The binder covers a broad surface of the minor tail protein: the largely hydrophobic face of its N-terminal helix, the edge of a β-strand near its C-terminus, and the neighbouring strands and loops.

Target sequence: MTIAVNATKEALAAAYAGQATHASLHTGNPGTTGANEVSGGGYARKPLTWTPGASDGATAAAQVEFDVPAGTYTHVGLWSALTGGVFVDLYDIPTDIVMSVAGKIRVTPTYTQS

Starting minibinder, 81 residues: SSSSSAAAANGEGEVEVTAKPSSPVAEIMKVLEESPVGTKEEKKEVKKKLKDLRKKLEKEGKPPGSDAIWEVADSLIDAAS

At the start, the binder's first and third helices lie against the target helix, its strand pairs with the target around Arg106, and its Pro63 loop rests on target Phe87, Asp89 and Leu90. All structures and effects on binding described here come from a predictive model, not from experiments. Each design is built from the best so far, the incumbent, and compared with it. Residues belong to the binder unless marked as the target's.

## Design 1

Gly38→Lys + Glu58→Gln + Gly61→Tyr + Ile69→Trp ranks worse than the starting design. The model cannot place this binder reliably, so its contacts are unknown. Ile69, in the third helix, originally fits against target Ala15, Tyr16 and Gln19. Tryptophan may be too bulky there, although losing two flexible loop glycines could also matter.

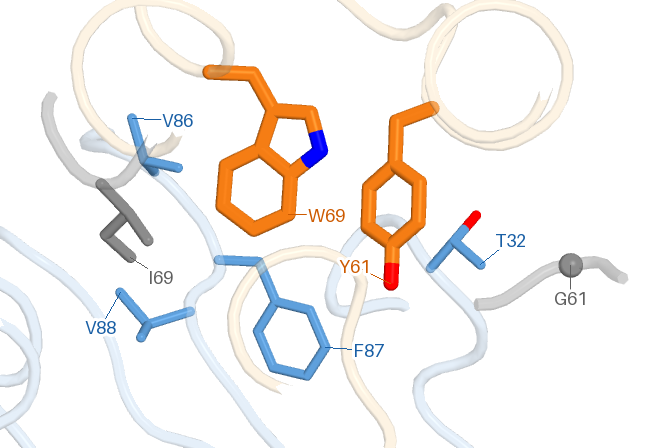
Ile69→Trp + Gly61→Tyr near target Thr32, Val86, Phe87 and Val88, with old side chains gray, new ones orange and target residues blue. Only one of the repeated predictions is pictured each time, with dashes for its possible hydrogen bonds; the discussion ignores those that don't recur across predictions.

## Design 2

Ala19→Pro + Val37→Leu is predicted to improve binding and becomes the incumbent. In the loop after the strand, Ala19 only grazes target Tyr91, whereas proline packs against it and may stiffen the backbone. Leu37, also in a loop, keeps target Ile3 but loses contact with target Thr2 and a backbone hydrogen bond to target Met1. Glu12 also loses its salt bridge to target Arg106, leaving proline the likelier, though unproven, source of the gain.

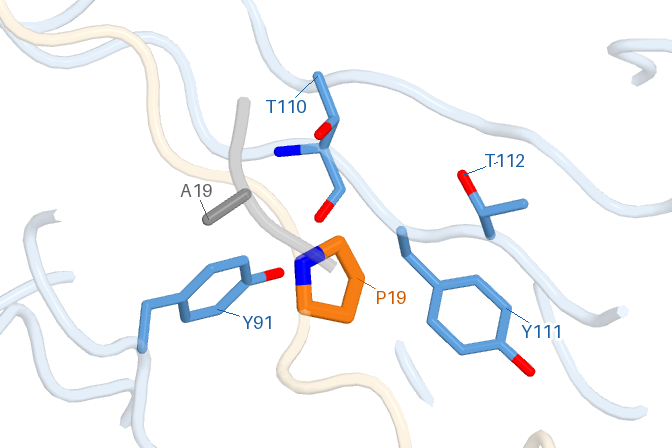
Ala19→Pro beside target Tyr91, Thr110, Tyr111 and Thr112.

## Design 3

With Ser22→Tyr + Pro24→Phe + Asp74→Lys, the design is far less likely to bind, by the model. Of the old residues, only Pro24, at the start of the first helix, reaches the target, brushing its Asp89. No dependable complex emerges to explain the drop.

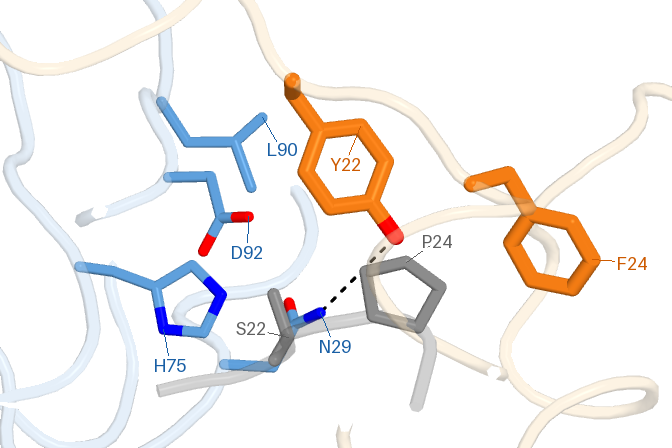
Ser22→Tyr + Pro24→Phe with target Asn29, His75, Leu90 and Asp92, the old binder overlaid on the new pose.

## Design 4

Glu14→Phe + Val17→Arg + Leu37→Glu + Ala73→Leu is predicted to be very damaging, and the binder's placement becomes uncertain. In the incumbent, Val17 on the strand meets target Val107, and Leu37 meets target Ile3. Putting charges into both hydrophobic contacts is a plausible cause, since burying a charge strips it of water.

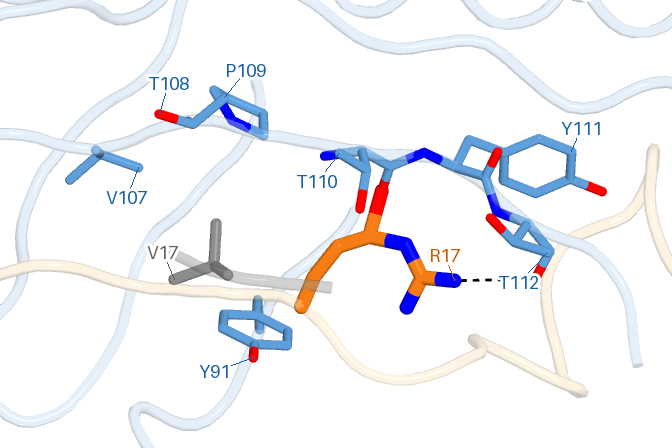
Val17→Arg with target Tyr91 and Val107 through Thr112.

## Design 5

Val25→Pro + Glu33→Ser, both in the first helix, is inferior by the score. Val25 nestles among target Leu12, Tyr16, Tyr111 and Gln113, while proline retains only the two tyrosines. The short serine loses the contact Glu33 makes with target Val5. Thinner packing at either end of the helix could account for the result.

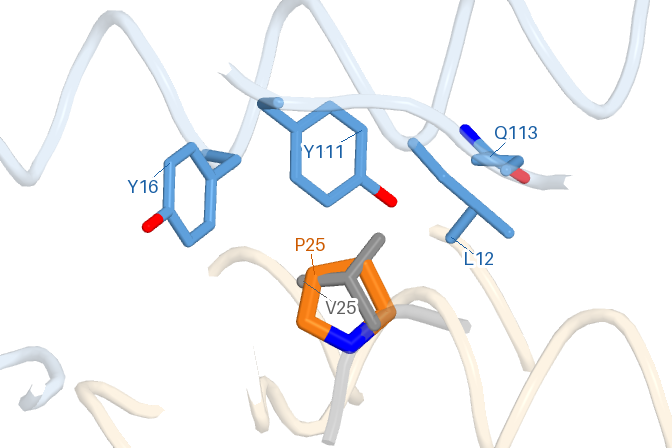
Val25→Pro among target Leu12, Tyr16, Tyr111 and Gln113.

## Design 6

Ser22→Tyr + Glu33→Val is predicted to impair binding. The loop tyrosine gains only a glancing contact with target Asp89, and valine scarcely reaches target Val5, against which the longer glutamate rests. Neither change is tested alone.

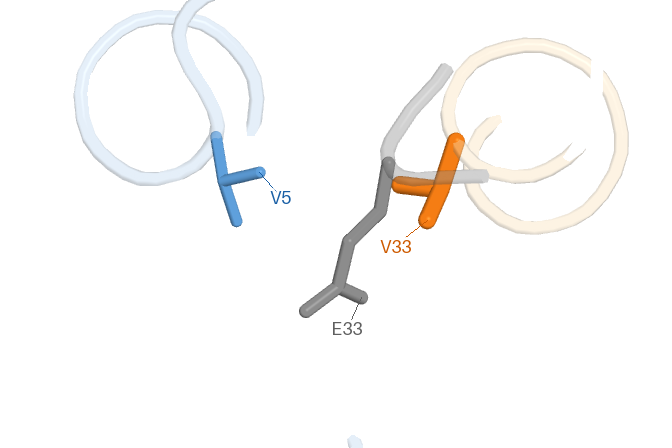
Glu33→Val beside target Val5.

## Design 7

Ala26→Asp + Pro63→Asn ranks far worse, with no trustworthy model of the complex. Pro63 lies across target Phe87, Val88, Asp89 and Leu90, a mostly nonpolar stretch that probably suits its ring better than an amide. Aspartate also adds a negative charge where Ala26, in the first helix, skims the target's C-terminus.

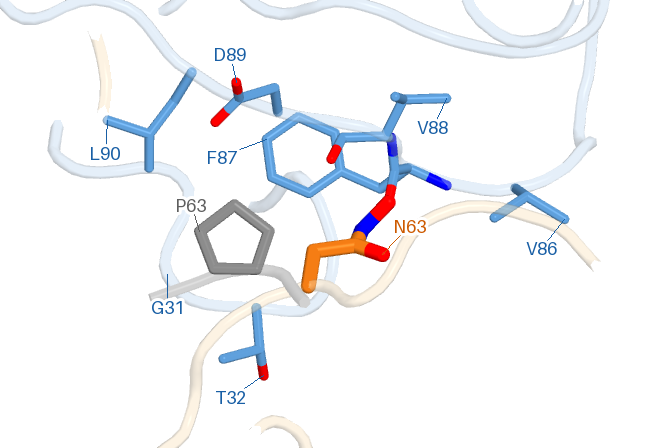
Pro63→Asn with target Gly31, Thr32 and Val86 through Leu90.

## Design 8

The model makes Val25→Leu + Lys30→Arg + Ala68→Gly less likely to bind. Leucine keeps target Leu12, Tyr16 and Tyr111 but not Gln113, glycine gives up target Gln19, and position 30 makes no lasting contact either way. Although Ser23 gains a hydrogen bond to target Asp89, Met29, Leu32 and Pro63 each lose some packing. The larger leucine may shift the first helix, and glycine may destabilize the third.

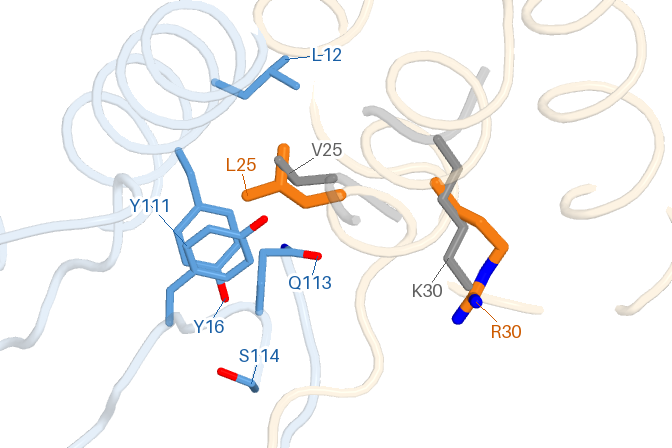
Val25→Leu + Lys30→Arg with target Leu12, Tyr16, Tyr111 and Gln113.

## Design 9

Pro21→Gln + Ser22→Tyr + Pro24→Phe is superior by the score and is carried forward. Unlike proline, the loop's Gln21 reaches target Thr112 and hydrogen-bonds to it. Phe24 spreads over target Tyr16, Val88 and Asp89, while Tyr22 stays marginal and Ile28 eases off target Leu12. The same two aromatic replacements appear in design 3, so their value seems to depend on context, perhaps on freeing the loop from Pro21.

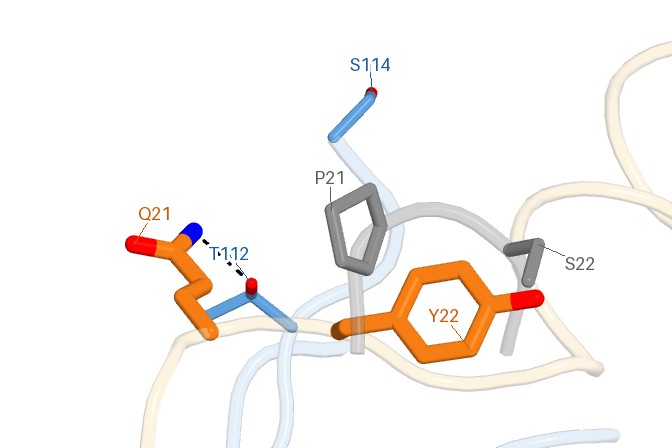
Pro21→Gln + Ser22→Tyr near target Thr112 and Ser114.

## Design 10

Ile28→Thr + Leu37→Phe is predicted to be damaging. Threonine, in the first helix, makes fuller contact with target Leu12, but phenylalanine moves to target Val5. It abandons target Ile3 and the backbone hydrogen bond to target Met1, which the incumbent has regained. Val25 also loses target Gln113. The ring may be too large for the leucine's site.

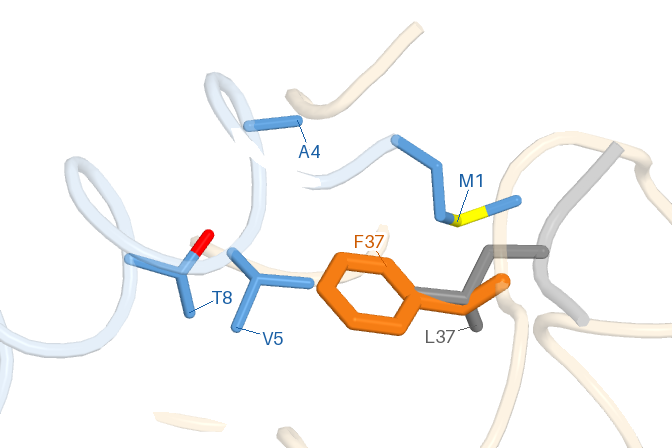
Leu37→Phe with target Met1, Ala4, Val5 and Thr8.

## Design 11

Ala26→Asn + Asp74→Lys ranks better, giving a new incumbent. Asparagine keeps alanine's contact with target Gln113 and adds hydrogen bonds to the backbone of target Thr112 and Ser114. Ile28 returns to target Leu12, though Phe24 loses target Tyr16 and Val25 loses target Gln113. Position 74, in the third helix, stays off the interface, which suggests that the benefit comes from an amide meeting exposed backbone.

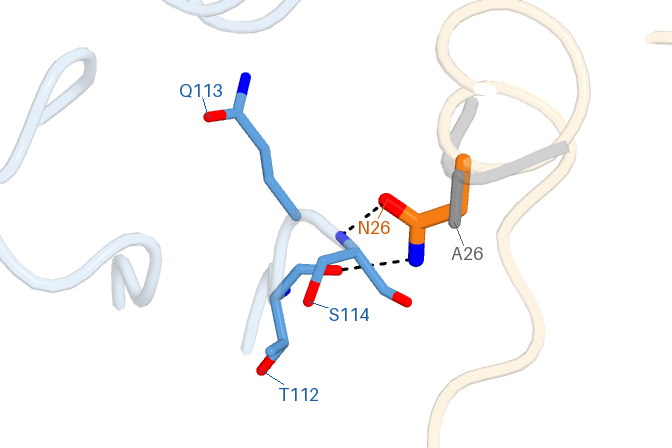
Ala26→Asn beside target Thr112, Gln113 and Ser114.

## Design 12

Glu33→Val + Glu42→Gln + Glu58→Lys is predicted to impair binding severely. Position 33 loses target Val5. In the second helix, position 58 loses a faint contact with target Thr32, and position 42 has none to lose. These modest changes hardly explain so large a drop, though removing three negative charges may contribute.

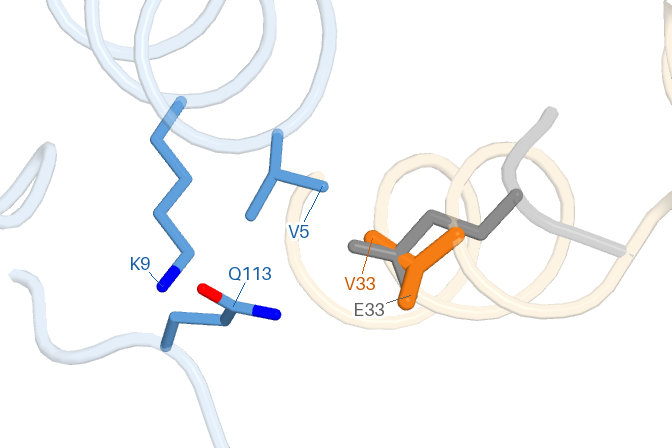
Glu33→Val with target Val5, Lys9 and Gln113.

## Design 13

Phe24→Ile + Asn26→Met is markedly inferior by the score. Methionine lies along target Thr112 to Ser114 but cannot reproduce the amide's hydrogen bonds, and isoleucine trades target Val88 for Tyr16. Despite some new packing elsewhere, Gln21 leaves target Tyr91 and Tyr22 loses a backbone hydrogen bond to target Leu90. Extra packing appears a poor substitute for these polar links.

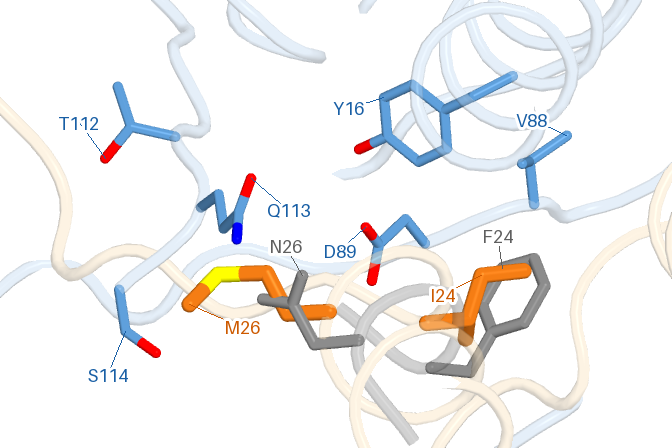
Phe24→Ile + Asn26→Met with target Tyr16, Val88, Asp89 and Thr112 through Ser114.

## Design 14

Pro63→Phe + Gly65→Leu leaves the design much less likely to bind, by the model. Leucine engages target Thr32, Phe87 and Val88, where glycine makes only light contact, but phenylalanine keeps none of proline's packing. Phe24 also leaves target Val88, and Ile69 leaves target Gln19. The added bulk probably unseats this loop.

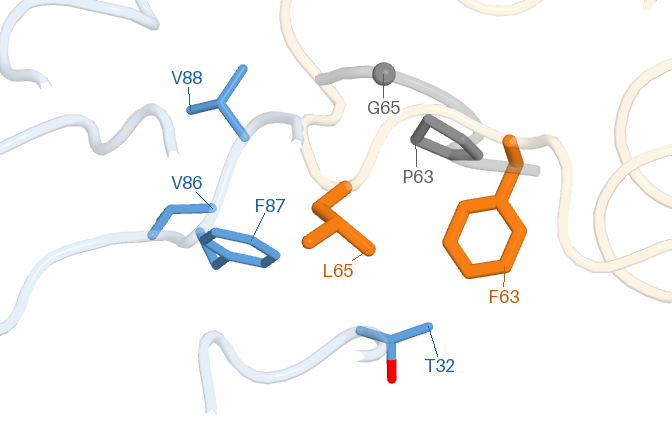
Pro63→Phe + Gly65→Leu near target Thr32, Val86, Phe87 and Val88.

## Design 15

Leu32→Ile + Ala73→Leu ranks far below the incumbent. Position 32, in the first helix, switches from target Ile3 to Thr8, and position 73, in the third, loses its slight contact with target Leu12. Farther away, Val17 and Gln21 lose packing, and Lys20 loses a backbone hydrogen bond to target Asp92. Altered helix packing may thus disturb the wider interface.

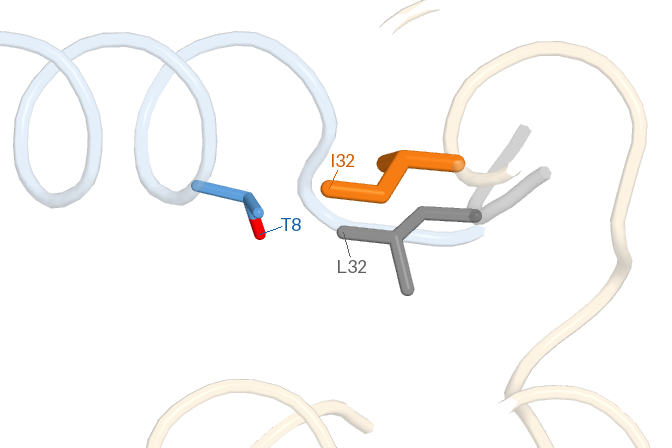
Leu32→Ile beside target Thr8.

## Design 16

Glu16→Val + Asn26→Asp + Pro63→Ser is predicted to be highly damaging. On the strand, valine forfeits a hydrogen bond to target Gln63 and contact with target Arg106, while its neighbours lose a salt bridge, a backbone bond and some packing. Aspartate, lacking the amide's hydrogen-bond donor, keeps the link to target Ser114 but not Thr112. Serine bonds to the backbone of target Val88 and Asp89 but leaves Leu90. Any of the three replacements could be responsible.

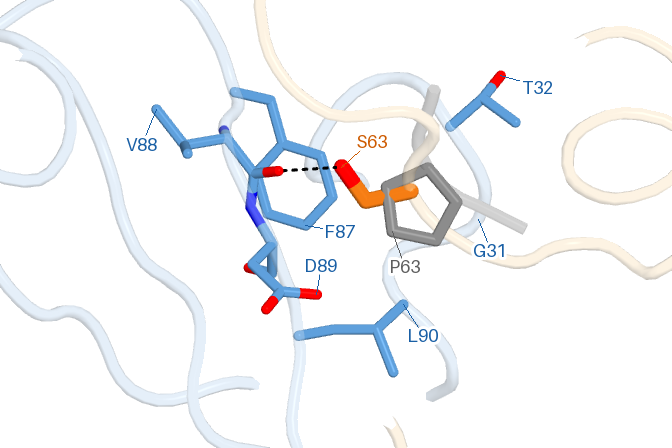
Pro63→Ser with target Gly31, Thr32 and Phe87 through Leu90.

## Design 17

Leu32→Phe + Ala73→Leu ranks worse. Leu73 now settles against target Leu12, but phenylalanine, like isoleucine before it, exchanges target Ile3 for Thr8. Hydrogen bonds from Asn26 to target Thr112 and from Leu37 to target Met1 disappear. Leucine's shape may suit position 32 best, although both alternatives come with Leu73.

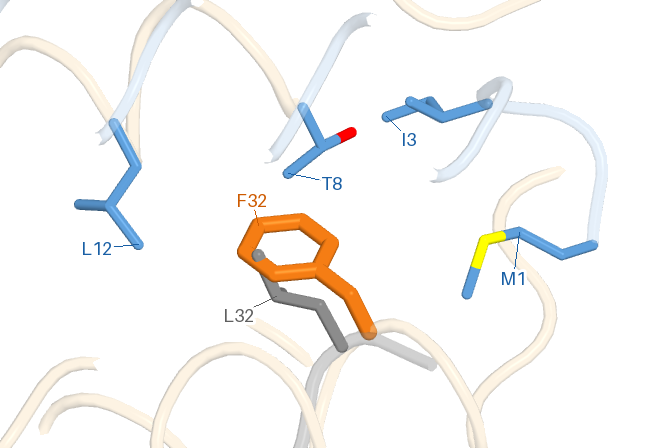
Leu32→Phe with target Met1, Ile3, Thr8 and Leu12.

## Design 18

Ser3→Pro + Tyr22→Lys + Glu33→Val + Pro64→Val is predicted to be advantageous, and all four replacements are kept. Val33 maintains contact with target Val5, unlike in designs 6 and 12, and position 3 remains clear of the target. In the loops, Lys22 exchanges a backbone bond to target Leu90 for a light touch on target Ser114, and Val64 leaves target Thr32 to graze Val88. Gln21 and Phe24 also lose interactions, so the contacts do not explain the gain.

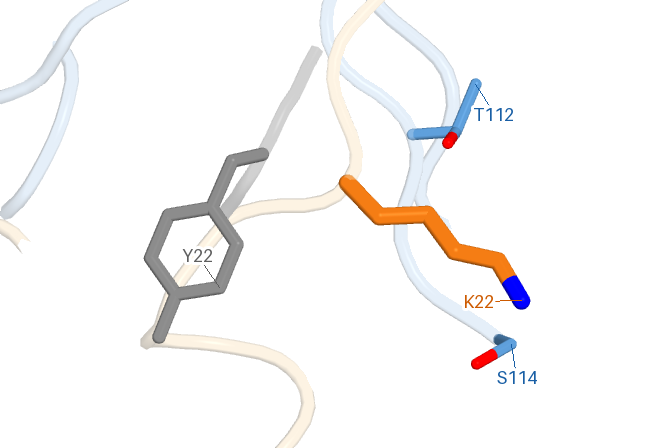
Tyr22→Lys near target Thr112 and Ser114.

## Design 19

Pro3→Ser + Lys22→Tyr + Phe24→Pro + Glu58→Lys is far inferior by the score. Tyr22 recovers its backbone bond to target Leu90, but proline only skims target Asp89, against which phenylalanine packs. Glu16 loses packing against target Arg106, and Gly65 loses its backbone bond to target Val88. Contacts at positions 3 and 58 are unchanged, so the missing aromatic ring is one suspect and the charge reversal another.

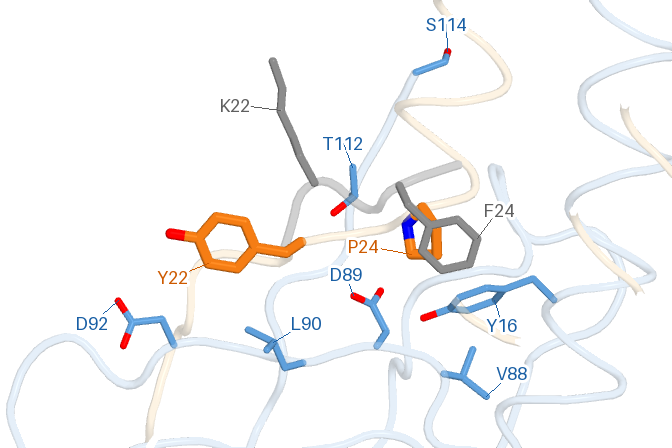
Lys22→Tyr + Phe24→Pro with target Tyr16, Val88, Asp89, Leu90 and Ser114.

## What the predictions favor

Design 18 is the overall best and ranks far better than the start, with a confidently modelled interface. It carries Ser3→Pro + Ala19→Pro + Pro21→Gln + Ser22→Lys + Pro24→Phe + Ala26→Asn + Glu33→Val + Val37→Leu + Pro64→Val + Asp74→Lys.

Final sequence: SSPSSAAAANGEGEVEVTPKQKSFVNEIMKVLVESPLGTKEEKKEVKKKLKDLRKKLEKEGKPVGSDAIWEVAKSLIDAAS

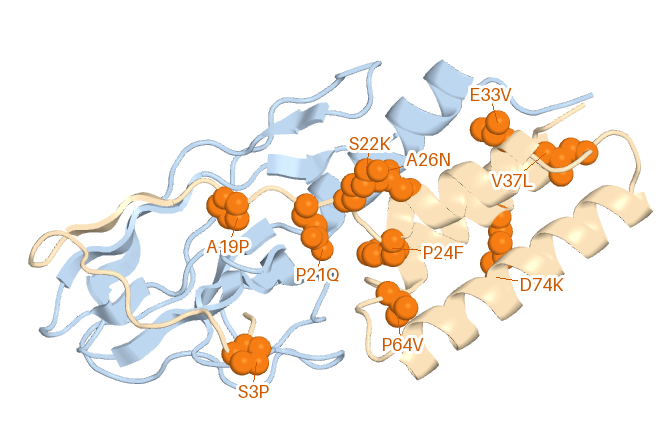
The final complex, with the target pale blue, the binder pale orange and side chains that differ from the start as orange spheres.

Because replacements always come in groups, preferences at single positions are inferences. Over the target's N-terminal helix and tail, the predictions favor medium-sized nonpolar side chains: Val25, Ile28, Met29, Leu32, Leu37, Ile69, Val72 and Leu76. Along the target's strand edge, they favor backbone pairing, with Val15, Val17 and Pro19 supplying hydrophobic contacts and the acidic Glu14 and Glu16 facing target Arg106. The target's C-terminal backbone suits a neutral amide at position 26. Target Phe87 to Leu90 is best covered by compact Pro63 and Gly65, together with an aromatic Phe24 when Gln21 accompanies it.

The predictions disfavor charges at positions 17 and 37, aromatic rings at 32, 37 and 69, leucine at 73, and every tested departure from Val25, Asn26, Glu58 or Pro63. Positions 22, 33 and 74 give mixed results that depend on the accompanying changes. Above all, a new local contact often fails to pay when established packing and hydrogen bonds are lost elsewhere.